# Mutating a minibinder against a MADF domain-containing protein

Our target was a MADF domain-containing protein from Chrysomelidae.

Target sequence: MDIEKLISIVNAKTPLWDMRDKRYQHRDVQRKLWLEVAKEMGIDDVTLIKKKWQGLRDVLRKGFNKISKGRSEDEAPLENTSTWPHFESMLFLKDIIVQRKLQGSF

Starting binder: SVIERTRRAASAFLAELRKIAAGLNPGLSKDAQNLIDGFIKEVDEVLDKMIEDEKNGKLTPARLKKHIDEVKDLLDEALMFVQDLVDLAIKESQ

Predicted complex (target, then binder):
């Protein structure tokens, strides 16, 4: 599947990724929006799409933890310091993904 | 039966998540419990499909595995949501 397309579509649908959005907690909203993602992707298997998204989130979280140790030595933007090709496209999650060192307080 | 074992295990898991949801900050707790109740309903729907397949003679080992995997995927998703809401509750309490 086209991973960059998936990331772009999910980014546009705030309740799918922002737990600060009250609609994040509504199963009917989640189900409807994932069906819309599948339709826009041209893929019938919603479960495959949802599991792929979970995996992308996991890779991003691990990448933030790894970068927090070495980021200060590399003056290039985050998009240039990552070996993961989707890192830049996933940056809208940076304030959502918990990373104690990078956030400094919470 | 496998259906009864799956129901029991899934129900126990979601009940524990519901207890965690009930312990969240007041602004999150009710909505989080409603979220878990939604997962309970979705798991019950998969179990009902399993029962219907068995009744119709369609519950092959492959279809049984498919239904079990669907339940597992729902439980994994429920855990992910609860973890996210716990993280949010911690941030809001600081």
């Amino acid at each position: 599947m086209d991973i960059e397309k998936l990331i772009s579509i999910v980014n546009a649908k705030t309740p799918l990724w922002d737990m600060r959005d009250k609609r994040y907690q509504h199963r009917d909203v989640q189900r409807k929006l994932w069906l819309e993602v599948a339709k826009e992707m041209g893929i019938d298997d919603v479960t495959l799409i949802k599991k792929k998204w979970q995996g992308l989130r996991d890779v991003l979280r691990k990448g933030f933890n790894k970068i927090s140790k070495g980021r200060s030595e590399d003056e290039a933007p985050l998009e240039n310091t990552s070996t993961w090709p989707h890192f830049e496209s996933m940056l809208f999650l940076k304030d959502i993904i918990v990373q104690r060192k990078l956030q400094g307080s919470f | 039966s496998v259906i009864e074992r799956t129901r029991r295990a899934a129900s126990a898991f979601l009940a524990e998540l519901r207890k965690i949801a009930a312990g969240l900050n007041p602004g999150l707790s009710k909505d989080a419990q409603n979220l878990i109740d939604g997962f309970i309903k979705e798991v019950d729907e998969v179990l009902d499909k399993m029962i219907e397949d068995e009744k119709n003679g369609k519950l092959t080992p492959a279809r049984l595995k498919k239904h079990i995997d669907e339940v597992k995927d729902l439980l994994d998703e429920a855990l992910m949501f609860v973890q996210d809401l716990v993280d949010l509750a911690i941030k809001e309490s600081q």

Every structure and binding verdict here came from prediction, not measurement.

## Leucine 74 to tryptophan

The first mutant replaced the binder's Leu74, which only grazed target Arg27. With tryptophan there, the predicted hold was weaker, so the starting sequence remained the working design. No reliable pose emerged; perhaps the large ring did not fit.

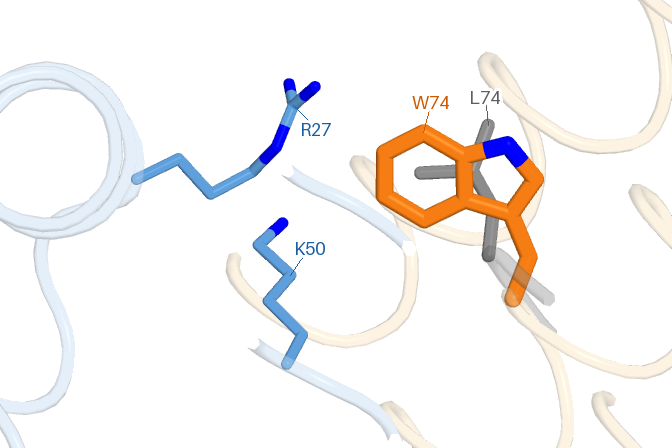
Leucine 74 to tryptophan, with the old side chain gray, the new one orange, and target Arg27 and Lys50 blue. These views use one predicted model apiece and draw its polar contacts as dashes; the description keeps to bonds found in a majority of the models.

## Methionine 80 to aspartate

The binder's Met80 lay against target Gln54 and Arg57. The aspartate mutant was predicted to bind worse and was dropped. The binder shifted, and Asp80 hydrogen-bonded to target Gln54 but did not engage Arg57. Methionine's long, nonpolar surface apparently offered more than a short acid could.

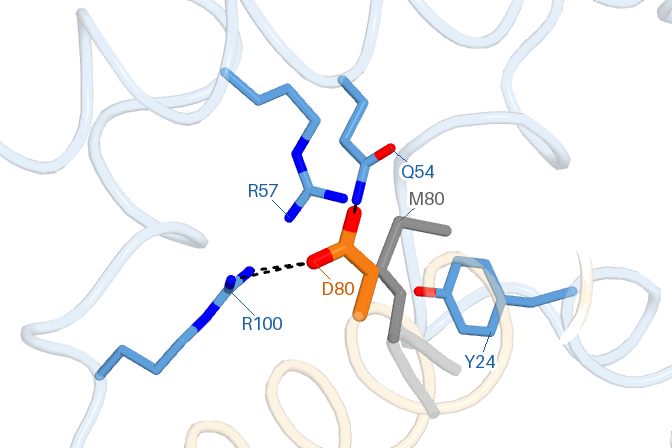
Methionine 80 to aspartate, with target Tyr24, Gln54, Arg57 and Arg100.

## Glutamine 94 to serine

Gln94, at the binder's tail, had no lasting target contact. With serine there, binding was expected to persist about unchanged, and the working design stood. Serine found no partner either, which probably explained the indifference.

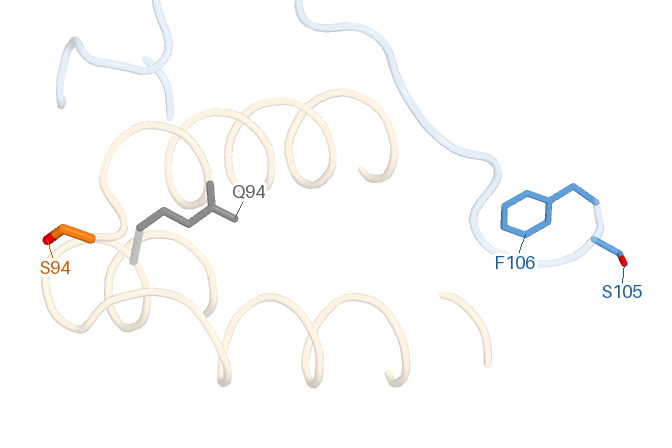
Glutamine 94 to serine, with target Ser105 and Phe106.

## Phenylalanine 39 to histidine

On the binder's second helix, Phe39 rested against target Arg27. The prediction for histidine was unfavorable, and phenylalanine stayed. The mutant could not be placed reliably, but a smaller, more polar ring may have supported the arginine less well.

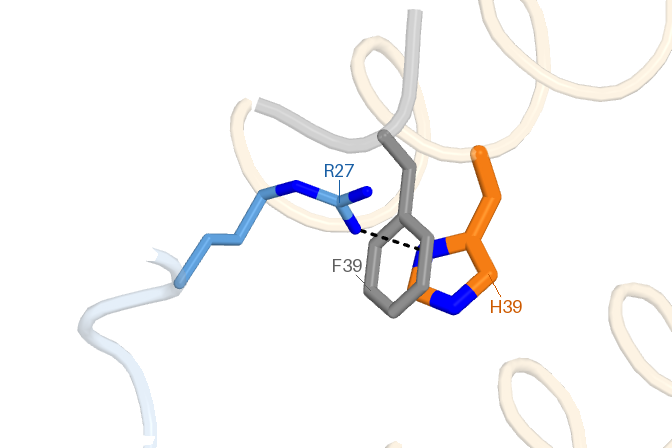
Phenylalanine 39 to histidine, with target Arg27.

## Aspartate 76 to threonine and aspartate 84 to serine

On the binder's third helix, Asp76 brushed target Gln54, while Asp84 touched target Met19, hydrogen-bonded to Tyr24 and formed a salt bridge with Arg57. Relative to the working design, these mutations made the predicted interaction far weaker, and both were dropped. No dependable pose remained. Losing Asp84's bonds seemed the likelier cause, though neither mutation was tried alone.

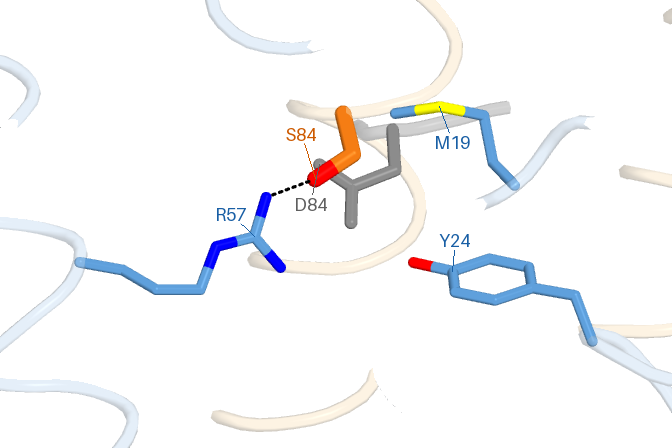
Aspartate 84 to serine, with target Met19, Tyr24 and Arg57.

## Glutamate 16 to arginine and leucine 79 to glutamine

Neither Glu16, on the binder's first helix, nor Leu79, on its third, steadily touched the target. With both mutations, the modelled hold tightened, and this became the working design.

The pose shifted. Gln79 met target Leu102 and hydrogen-bonded to its backbone, and binder Asp31 gained a hydrogen bond to target Gln25. Arg16 found no steady partner, so glutamine's amide offered the more visible explanation, but the credit belonged to the pair.

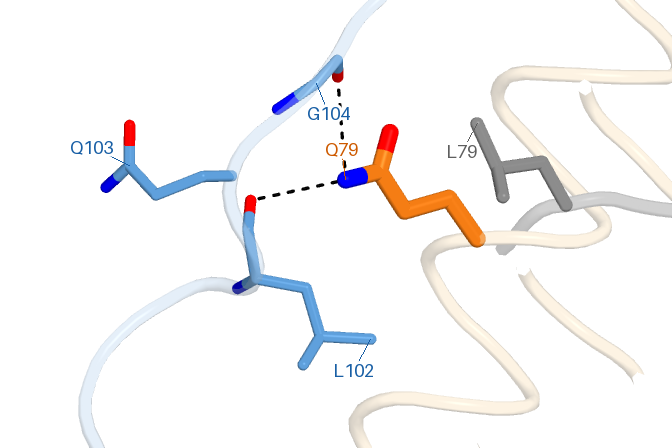
Leucine 79 to glutamine, with target Leu102, Gln103 and Gly104.

## Glutamate 77 to aspartate and leucine 88 to lysine

The binder's Glu77 formed salt bridges with target Arg27 and Lys50, and its Leu88 leaned on target Met19 and Arg20. In this mutant, the predicted hold was far weaker, and neither mutation was kept. There was no trustworthy pose to inspect. The shorter acid may have fallen short, or target Arg20 may have repelled the lysine.

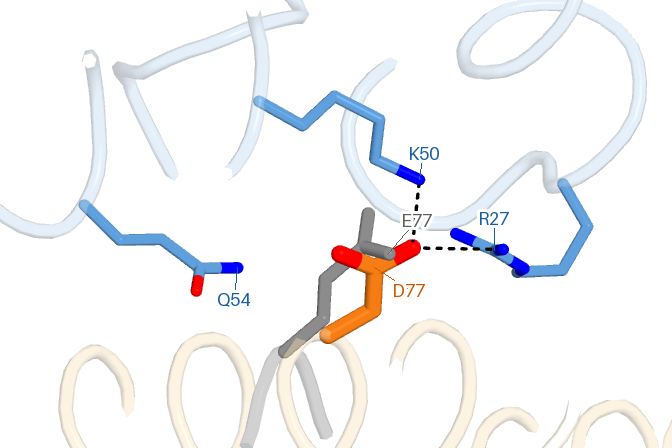
Glutamate 77 to aspartate, with target Arg27, Lys50 and Gln54.

## Glutamate 77 to proline and leucine 85 to methionine

The binder's salt-bridging Glu77 changed again, alongside Leu85, which now touched target Met19. This mutant was predicted to bind far worse and was discarded. Its placement was uncertain. Proline, uncharged and disruptive to helices, was the natural suspect, although methionine could not be cleared.

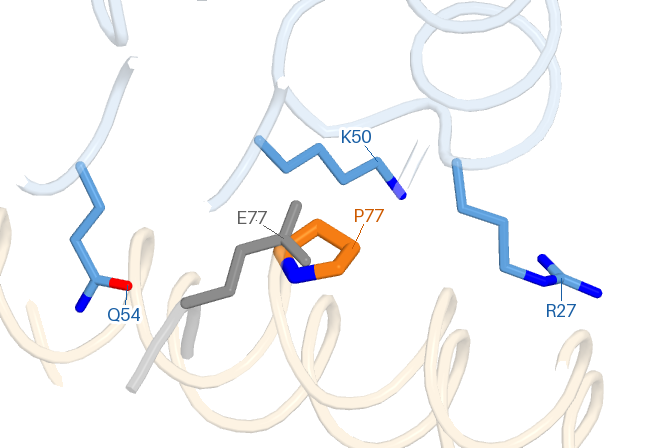
Glutamate 77 to proline, with target Arg27, Lys50 and Gln54.

## Glutamate 42 to glutamine

From the binder's second helix, Glu42 made salt bridges to target Arg27 and Arg31. With glutamine, contact was expected to weaken greatly, so glutamate stayed. No convincing pose emerged. Because the side chain kept nearly the same shape, the missing charge was the likely cause.

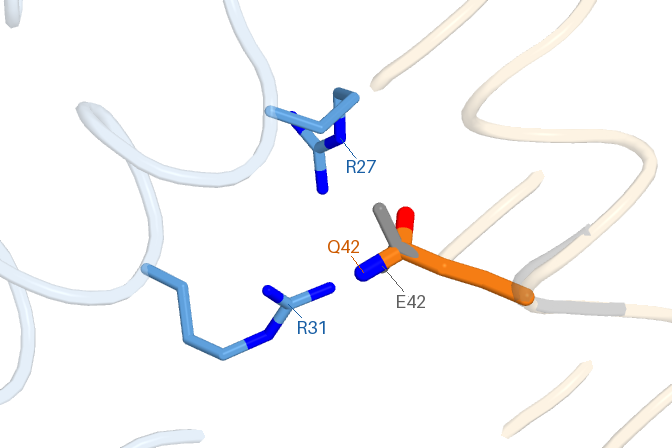
Glutamate 42 to glutamine, laid onto the earlier design's pose, with target Arg27 and Arg31.

## Glutamate 42 to serine and leucine 75 to isoleucine

This mutant replaced the same arginine-bound glutamate and binder Leu75, which touched target Phe106. The computed effect was unfavorable, and the working design stood.

Ser42 hydrogen-bonded to target Arg27, while Ile75 lost steady contact. Despite new contacts elsewhere, binder Glu77 also lost its bridge to that arginine. Charge again seemed important; the added bonds may explain why this setback was smaller than glutamine's.

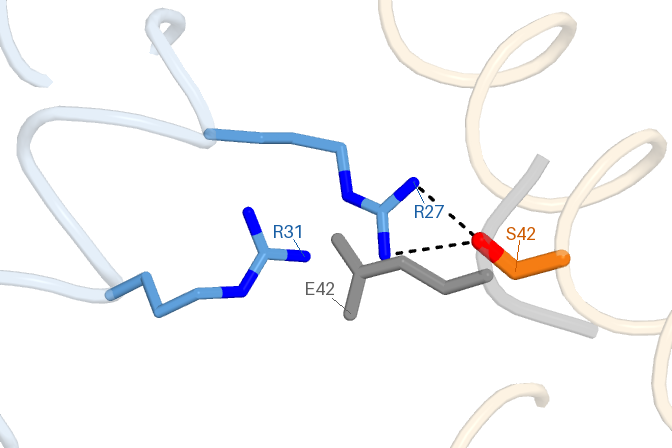
Glutamate 42 to serine, with target Arg27 and Arg31.

## Phenylalanine 81 to glutamine

The binder's Phe81 sat against target Tyr24 and Gln30. Relative to the working design, glutamine made the predicted interaction stronger, and it was carried forward.

Gln81 still touched target Tyr24 and added hydrogen bonds to its backbone and to target Arg27. Some packing elsewhere was lost, so an amide able to both donate and accept hydrogen bonds apparently more than compensated.

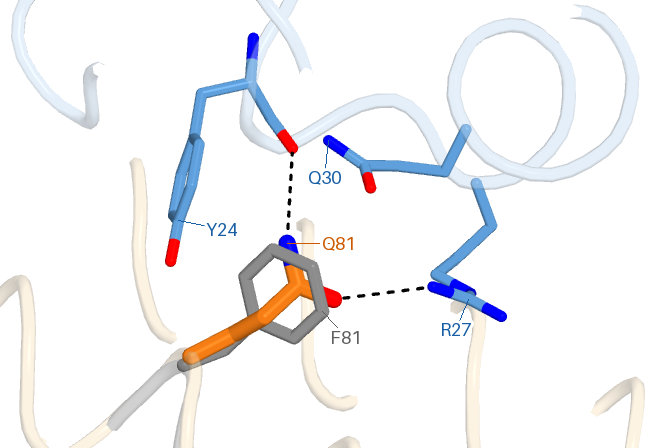
Phenylalanine 81 to glutamine, with target Tyr24, Arg27 and Gln30.

## Leucine 74 to phenylalanine and aspartate 87 to lysine

The binder's Leu74 skimmed target Arg27, and its Asp87 rested on target Val98. With both mutations, the modelled hold was essentially unchanged, and neither was adopted. Phe74 still only skimmed the arginine, Lys87 grazed target Arg61, and hydrogen bonds to the target backbone at Asp95 and Gly104 disappeared. The contacts did not explain why this cost so little.

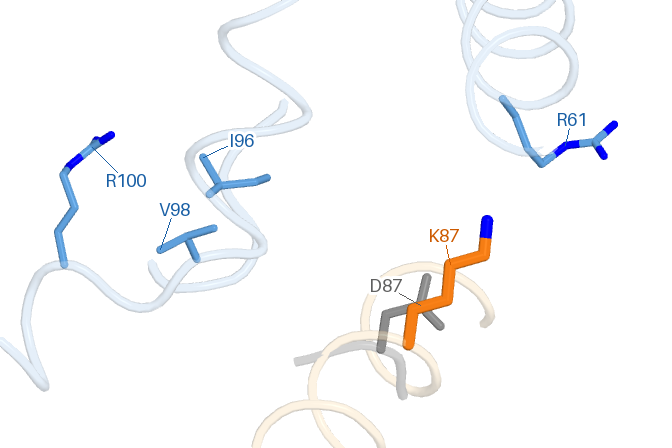
Aspartate 87 to lysine, with target Arg61, Ile96, Val98 and Arg100.

## Aspartate 73 to arginine

The binder's Asp73 formed a salt bridge with target Lys51. In the arginine mutant, the predicted hold was far weaker, so aspartate remained. Arg73 pressed against target Lys50 and Lys51, its positive charge close to that of Lys50. Attraction had probably become repulsion.

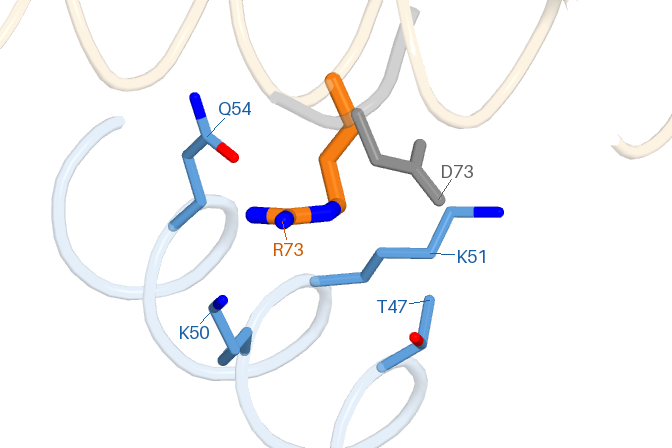
Aspartate 73 to arginine, with target Thr47, Lys50, Lys51 and Gln54.

## Aspartate 31 to tyrosine and leucine 85 to tyrosine

The binder's Asp31 hydrogen-bonded to target Gln25, and its Leu85 lay against target Met19 and Tyr24. This mutant was predicted to bind better and became the working design.

Tyr31 rested on target Lys22 and Gln25. Tyr85 kept leucine's partners and hydrogen-bonded to the backbone of target Gln25. Binder Asn34 also bonded to that glutamine, although binder Gln81 lost its backbone bond. Broader coverage of this patch plausibly helped, but neither tyrosine was tested alone.

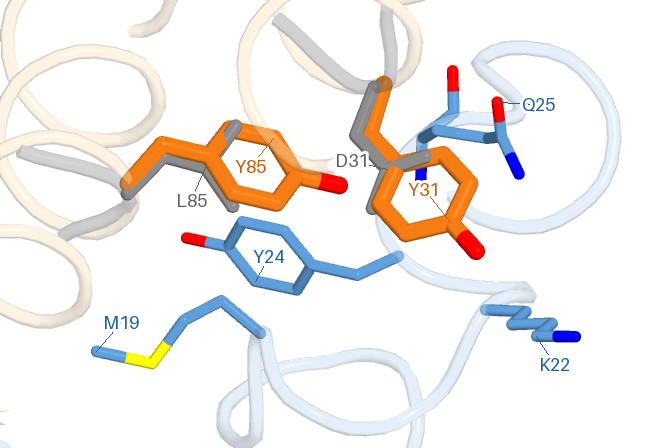
Leucine 85 to tyrosine and aspartate 31 to tyrosine, with target Met19, Lys22, Tyr24 and Gln25.

## Isoleucine 20 to valine and tyrosine 85 to phenylalanine

Ile20, on the binder's first helix, touched target Leu102, while Tyr85 engaged target Met19, Tyr24 and Gln25. With these mutations, contact was expected to weaken, and both were dropped. Val20 no longer reached the target steadily; Phe85 kept its packing but, lacking a hydroxyl, lost the hydrogen bond. Either loss could have mattered.

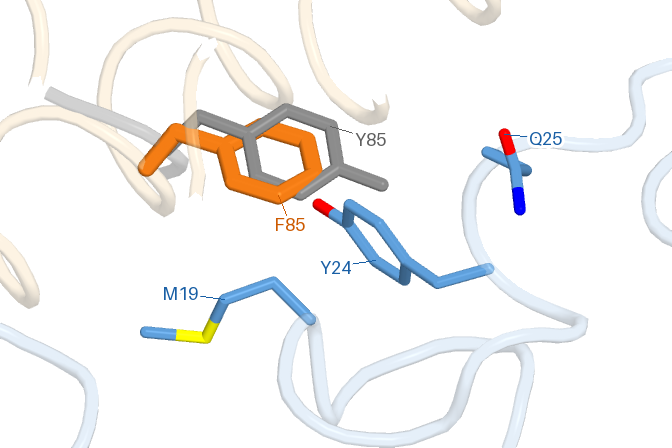
Tyrosine 85 to phenylalanine, with target Met19, Tyr24 and Gln25.

## Arginine 16 to leucine and glutamine 83 to isoleucine

The binder's Arg16 brushed target Ser105, and its Gln83 lay against target Leu102. The prediction showed no appreciable effect, and the working design stood. Leu16 had no steady partner, Ile83 only grazed target Arg100, and binder Lys91 lost its salt bridge to target Asp95. Perhaps these contacts contributed little.

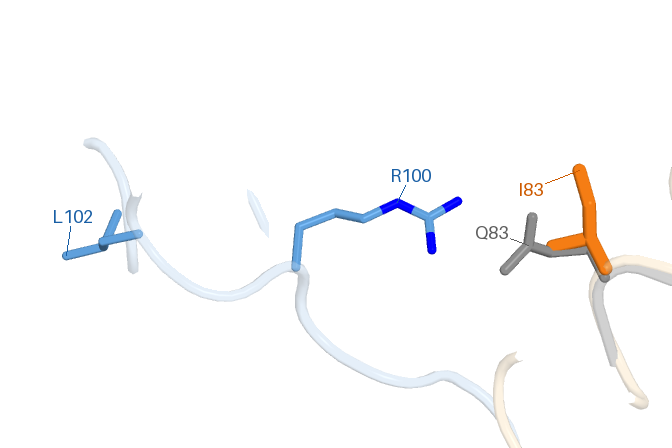
Glutamine 83 to isoleucine, with target Arg100 and Leu102.

## The final design and what the target favored

The best design carried Arg16, Tyr31, Gln79, Gln81 and Tyr85. Its interface was confidently modelled, and it was predicted to bind far better than the start.

Final sequence: SVIERTRRAASAFLARLRKIAAGLNPGLSKYAQNLIDGFIKEVDEVLDKMIEDEKNGKLTPARLKKHIDEVKDLLDEAQMQVQDYVDLAIKESQ

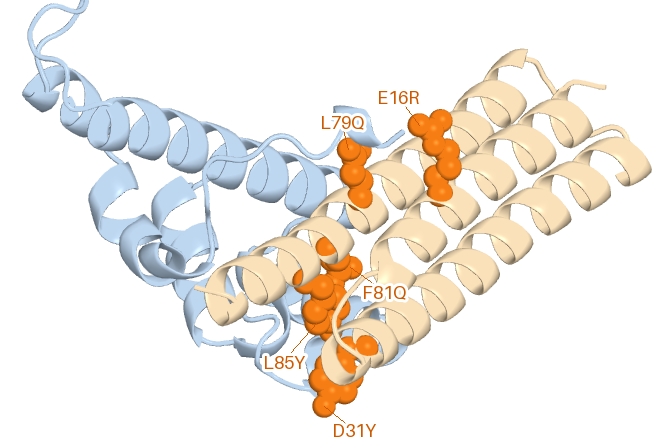
The final complex, with the target pale blue, the binder pale orange, and side chains that differ from the start as orange spheres.

So what did this target want? Above all, the predictions favored acids facing its basic residues: binder Glu42 opposite target Arg27 and Arg31, Asp73 opposite Lys51, Glu77 opposite Arg27 and Lys50, and Asp84 opposite Arg57. The evidence was cleanest for positions 42 and 73, which were mutated alone.

They also favored nonpolar packing from binder Phe39 and Met80, and a hydrogen-bonding amide at 81. Paired mutations suggested glutamine at 79, tyrosines at 31 and 85, and keeping Ile20 and Leu88.

The changes to avoid, by these predictions, were neutralizing or reversing those key acids, putting histidine at 39, tryptophan at 74 or aspartate at 80, and probably shortening Glu77 or placing proline in the binder's third helix.